Interviewer: The target is a transcriptional repressor from Chloroflexota, possibly a single domain of it.

Target sequence: MDWQKLLTQAGFRISKPRKQVMQLLESTQTPQTALAIYQQLRAQGARLSLVSVYRTLELFVSLGLISMVYEPEGSLGYVPASAGHHHYILCQVCHRAVEFAGTEDLAGLIYQVENQTQFLVSDHLLQFFGVCPKCQNKSKESA

Starting minibinder sequence: SDVERKLQEIHDKYPGDPERERQATLREFEEEVRRGASREELREFIRLYAGFTGQPYSPLVRRMREILRNL

Modelled complex:
Amino acid sequence: MDWQKLLTQAGFRISKPRKQVMQLLESTQTPQTALAIYQQLRAQGARLSLVSVYRTLELFVSLGLISMVYEPEGSLGYVPASAGHHHYILCQVCHRAVEFAGTEDLAGLIYQVENQTQFLVSDHLLQFFGVCPKCQNKSKESA
Amino acid sequence: SDVERKLQEIHDKYPGDPERERQATLREFEEEVRRGASREELREFIRLYAGFTGQPYSPLVRRMREILRNL
């Protein structure tokens, strides 16, 4: 899916800061914080502010172009997102984030939670942590 | 906004020194409270800082939220 097409279809221009932020996110396999993105772009010679980076990330989240992923220490980073319902698993060894499709079973879990708590559920977060195949193989090779 | 500018200035003042950056951030938040900043302005300050760092539950963010709650 071409993020530039989705952005223009939503009525927004393809600006230089927006290109720079998305290209950085597409070039890495690990979630990146707004500060980390800013620092890396500045190191590459980009002339943009931290606020500009953060506003770009807010826009991309609101349009579903990127998603937020938790790091093991509780911080939030960003990754490019596919269209539609999806979730992430993060490798606890190399910190690579891998997307997977959401499941229809979530509705059943939501009804169960509402029955147990008497809350009306309005939203959810779902993420797994694990060890990717590459890191599993490194453990076997060193043994 | 004025909050955005202030947070950028604090970040730029302490390169490589996150502890001094955090201390200056709290000091600035407390000054905004003393100046009578609205609850919405203070909430935006917290939101932007938490967004920049990616740490919505850090001790500093929790402290600023506690201050706002007690106004």

Designer: All structures and binding effects here come from a computer model's assessment of the interface, and none is measured.

Interviewer: The first trial is F52E, in the binder's third helix. What does the phenylalanine touch, and what happens?

Designer: F52 rests against the target's L50, V51 and Y54, and its backbone hydrogen-bonds to that of target L35. The substitution is predicted to destabilize the complex, and the variant has no reliable placement. A charged carboxylate probably suits this hydrophobic patch poorly. The starting design remains the parent, the one the next substitution is made on.

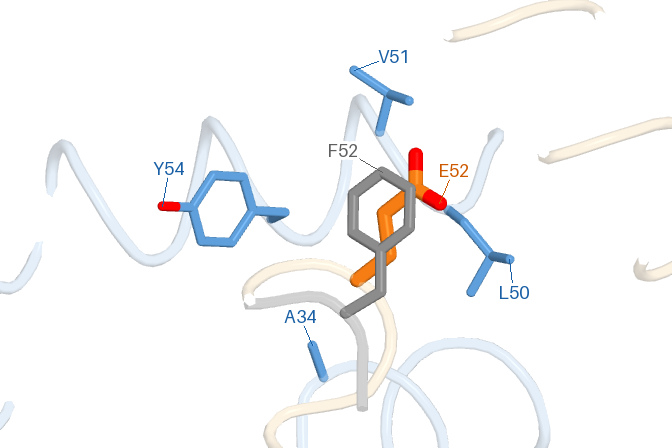
F52E is shown with target A34, L50, V51 and Y54, with the old side chain gray, the new one orange and target residues blue. Here and below, any dashes link polar atoms that lie close in one sampled model; the text follows the consensus of the predictions, so the two can differ.

Interviewer: What about R43E, in the same helix?

Designer: R43 has no lasting contact with the target, and the variant ranks about the same. Glutamate finds no partner either, which may be why reversing the charge matters so little. The parent is unchanged.

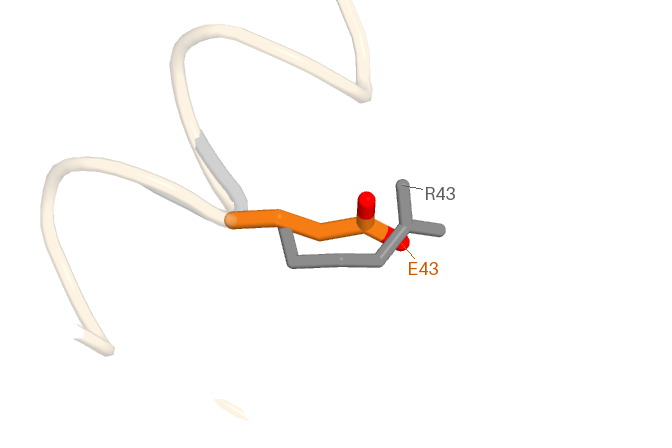
R43E is shown, with no target residue near enough to draw.

Interviewer: How does P15I fare?

Designer: P15 sits in a binder loop, with no steady hold on the target. The variant scores above the parent and replaces it. I15 lies against target Q39, while binder Q8 gains packing with target S49 and L50, and binder D12 with target Y38. Exchanging the rigid proline may let the first helix settle closer.

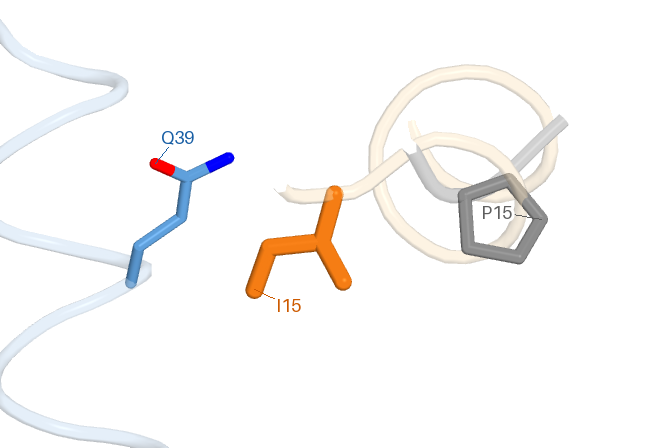
P15I is shown with target Q39.

Interviewer: And E4R, in that first helix?

Designer: E4 touches target V51 and forms a salt bridge with target R55. Arginine is expected to hurt badly, and no dependable bound arrangement emerges. The likely cause is that attraction to R55 turns into repulsion between positive charges. E4 stays.

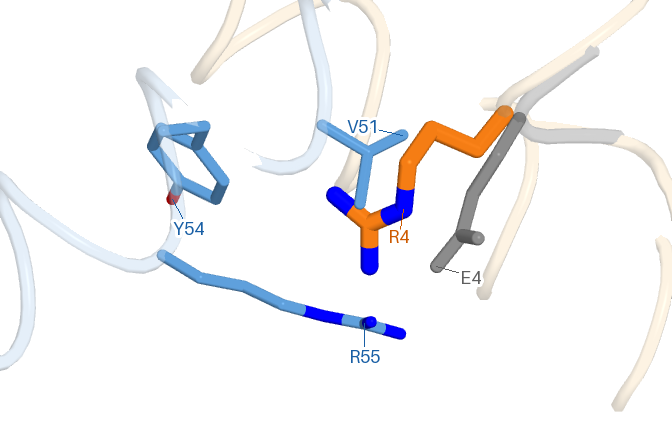
E4R is laid onto the parent's pose beside target V51, Y54 and R55.

Interviewer: What does G54Y do?

Designer: G54, in the loop after the third helix, shares a backbone-to-backbone hydrogen bond with target L76. The variant ranks far worse and is dropped. Its position on the target is uncertain, but the ring may be too bulky here, or the loop may need a backbone shape that glycine adopts more easily.

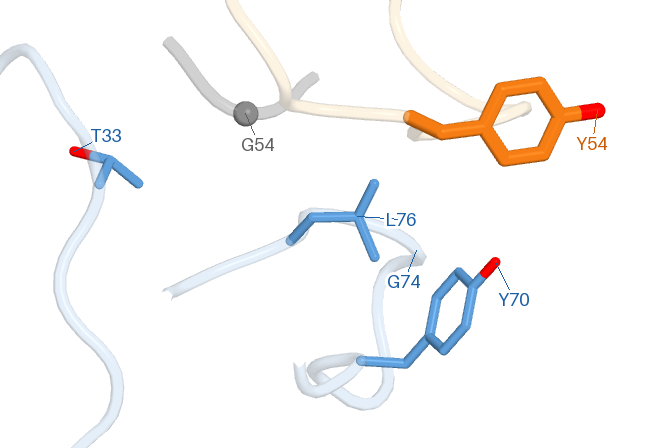
G54Y is laid onto the parent's pose beside target T33, Y70, G74 and L76.

Interviewer: Next is L26A, in the binder's second helix.

Designer: L26 makes no consistent contact with the target. The substitution is predicted to boost binding, so it joins P15I in the parent. Alanine makes no such contact either, and the interface contacts don't explain the gain.

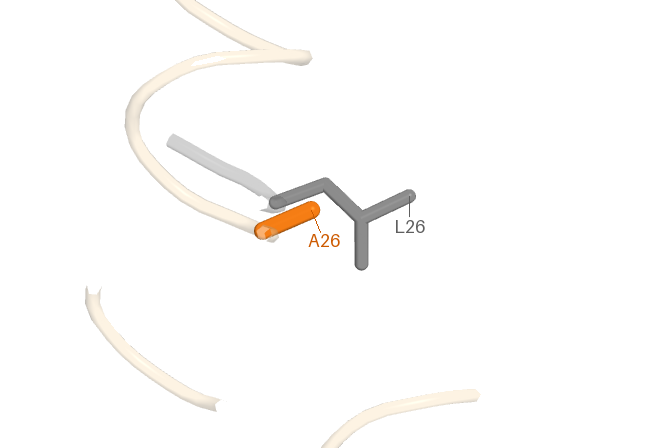
L26A is shown, with no target residue close enough to include.

Interviewer: Back in the first helix, what comes of D12E?

Designer: D12 lies against target Y38 and R42, hydrogen-bonding to the tyrosine and forming a salt bridge with the arginine. The variant scores far below the parent, so aspartate stays. Glutamate keeps the hydrogen bond, the salt bridge and the packing with Y38, losing only the packing with R42. That hardly accounts for so large a drop, though the longer side chain may hold those bonds in a strained geometry.

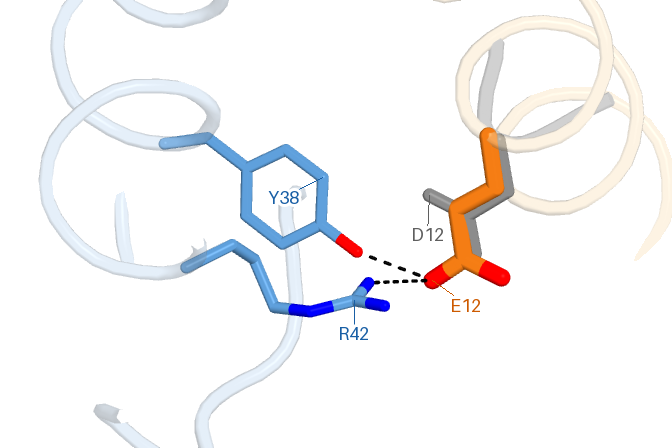
D12E is shown with target Y38 and R42.

Interviewer: What happens with I15Y?

Designer: In the current parent, I15 only grazes target Q39 and R42. Tyrosine is predicted to diminish binding sharply and is not kept. It does rest against Q39, but binder D12 loses its packing with target Y38. Reaching Q39 is apparently not enough, and the large ring may disturb the fit next door.

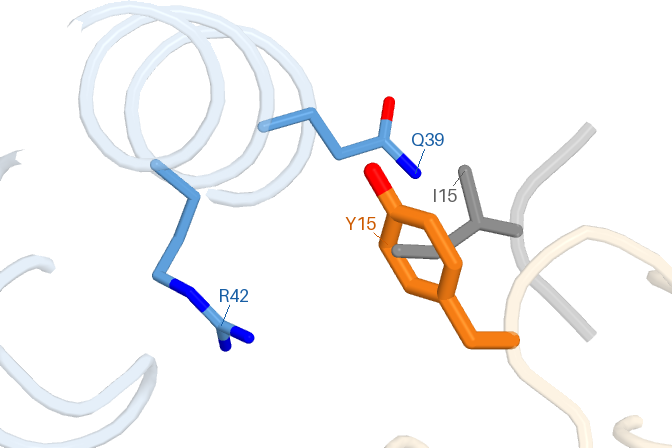
I15Y is shown with target Q39 and R42.

Interviewer: And Q8V, in the first helix?

Designer: Q8 fits against target S49 and L50 and hydrogen-bonds to the L50 backbone. The substitution is predicted to destabilize the complex greatly. Valine merely brushes target Y38 and L50. It is shorter and has no side-chain amide, so the cost probably reflects both the lost reach and the lost hydrogen bond. The parent keeps Q8.

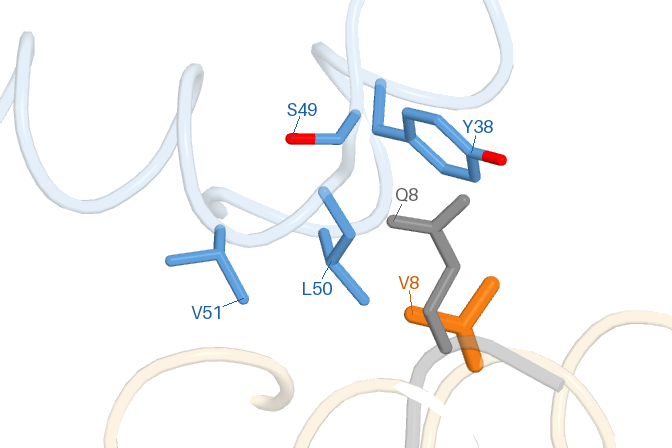
Q8V is shown with target Y38, S49, L50 and V51.

Interviewer: How about G51A, in the third helix?

Designer: G51 makes only glancing contact with target A34 and Y54. Alanine ranks worse, so glycine stays. The new methyl group meets Y54, and binder I15 gains packing with target Q39, so the contacts don't explain the loss. Perhaps even a methyl group crowds the helix's approach.

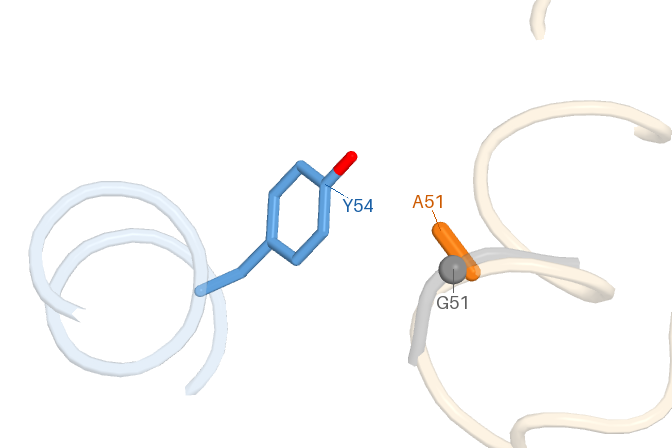
G51A is shown with target Y54.

Interviewer: What is the prediction for L48Q, a turn earlier in that helix?

Designer: L48 leans on target Y54. Glutamine is expected to hurt considerably, and the variant cannot be placed with confidence. A polar amide is probably a poor substitute for leucine's hydrocarbon surface against the aromatic ring. The parent stands.

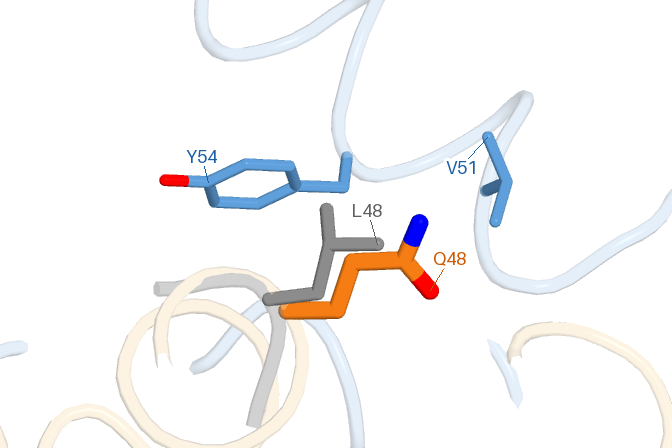
L48Q is shown with target V51 and Y54.

Interviewer: And L48W at the same position?

Designer: This replaces the same leucine against target Y54, and it also scores far below the parent, again with no trustworthy bound arrangement. Since a polar residue and a large aromatic one both do poorly, the site seems to need hydrophobic character at about leucine's size. L48 is retained.

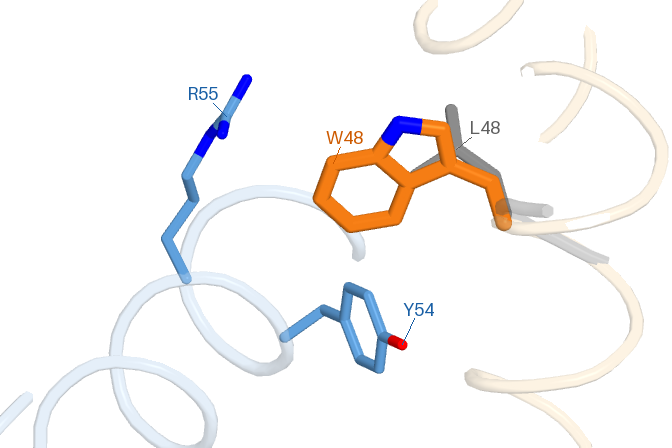
L48W is shown with target Y54 and R55.

Interviewer: What does F52L give?

Designer: F52 covers target L50, V51 and Y54, with its backbone bonded to target L35. Leucine is predicted to diminish binding greatly. It keeps the backbone bond and still meets L50 and Y54, but loses V51. Packing also disappears between binder Q8 and target L50, and between binder D12 and target Y38. Together with F52E, this suggests that the patch needs a broad hydrophobic ring, which may also help seat the first helix. F52 stays.

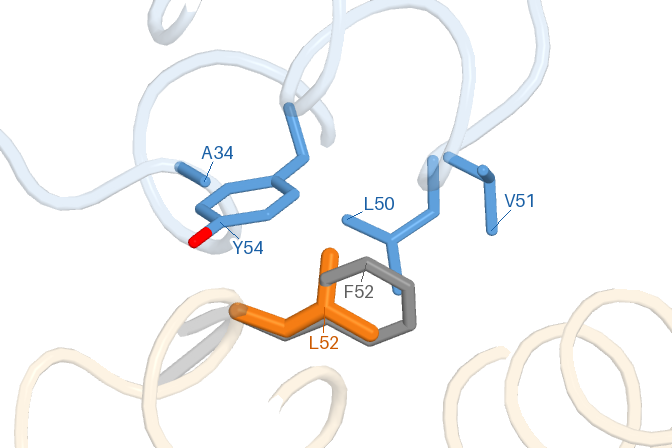
F52L is shown with target A34, L50, V51 and Y54.

Interviewer: How does H11F, in the first helix, compare?

Designer: H11 sits against target L35 and L50. Phenylalanine is predicted to stabilize the complex substantially, and it enters the parent alongside P15I and L26A. It touches the same leucines, and binder I15 gains packing with target Q39. The benefit probably comes from a better chemical match: histidine's polar nitrogens are costly to bury against leucines, whereas a phenyl ring is nonpolar throughout.

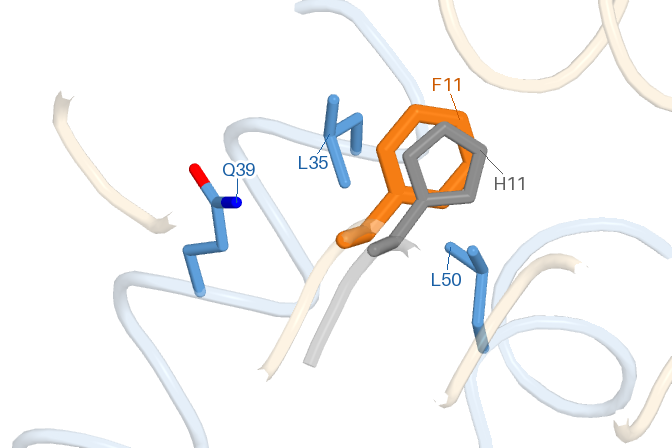
H11F is shown with target L35, Q39 and L50.

Interviewer: What about G54N?

Designer: The loop glycine still has its backbone hydrogen bond with target L76. Asparagine ranks worse and is set aside. It preserves that bond, lies against target T33 and L76, and adds hydrogen bonds to the backbones of target A34 and L76, so the contacts alone don't explain the result. With tyrosine also disfavored, the loop may depend on glycine's small size or backbone freedom.

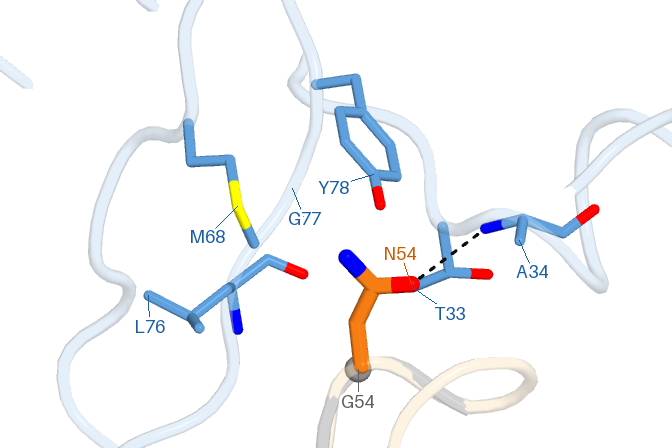
G54N is shown with target T33, A34, M68, L76, G77 and Y78.

Interviewer: And D12F?

Designer: In this parent, D12 rests against target Y38 and hydrogen-bonds to it. Phenylalanine is expected to hurt, so it is not adopted. The ring lies on target R42 instead. Binder Q8 also shifts, giving up target Y38 and its bond to the L50 backbone, while gaining hydrogen bonds to target S49 and the V51 backbone, plus packing with V51. Taken with D12E, this suggests that aspartate's short, polar side chain best supports the arrangement around Y38.

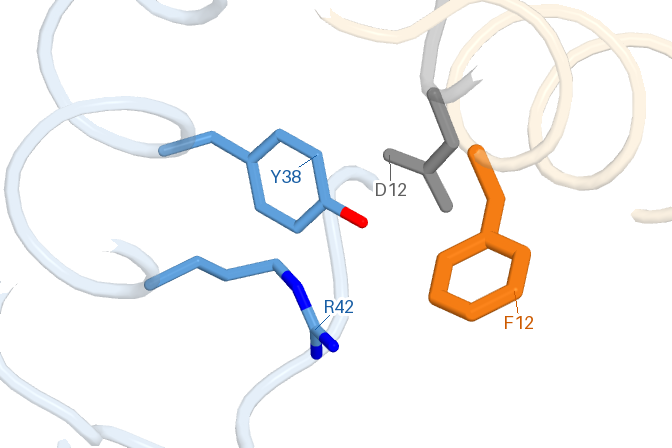
D12F is shown with target Y38 and R42.

Interviewer: Which design comes out best overall?

Designer: The one carrying H11F, P15I and L26A. It ranks far better than the starting design, and its interface is predicted with confidence.

Final sequence: SDVERKLQEIFDKYIGDPERERQATAREFEEEVRRGASREELREFIRLYAGFTGQPYSPLVRRMREILRNL

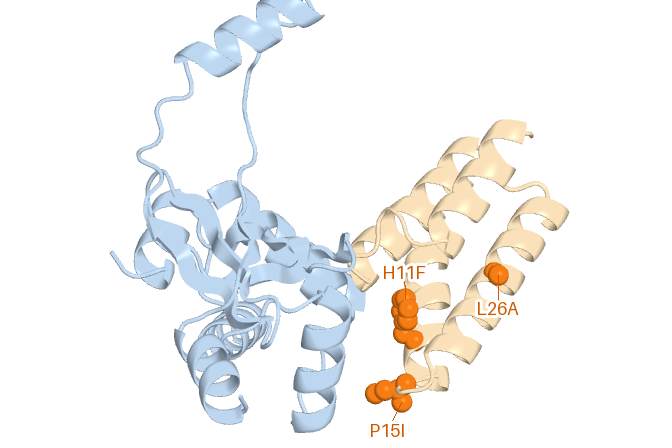
The final complex is shown with the target pale blue, the binder pale orange and the side chains changed by H11F, P15I and L26A as orange spheres.

Interviewer: So what does this target want from a binder?

Designer: The predictions favor a closely fitted hydrophobic center. That means phenylalanine at binder position 11 against target L35 and L50, phenylalanine at 52 across target L50, V51 and Y54, and leucine at 48 on target Y54. At binder position 15, beside target Q39, isoleucine is preferred to proline or tyrosine.

Around that center, they favor polar side chains of particular charge and length: binder E4 opposite target R55, Q8 reaching target Y38 and the L50 backbone, and D12 bonded to target Y38. Glycine is preferred at binder positions 51 and 54, the latter pairing with the backbone of target L76. Binder R47 forms a salt bridge with target E58 and binder P56 rests on target L76, though no trial tests either. Away from the interface, alanine is favored at binder position 26 for reasons that remain unclear.

The predictions argue against a positive charge facing target R55, polar side chains in the hydrophobic center, and added bulk at those glycines. Even conservative substitutions such as D12E and F52L carry a large predicted cost, and extra contacts, as with G51A and G54N, do not by themselves make a design rank better.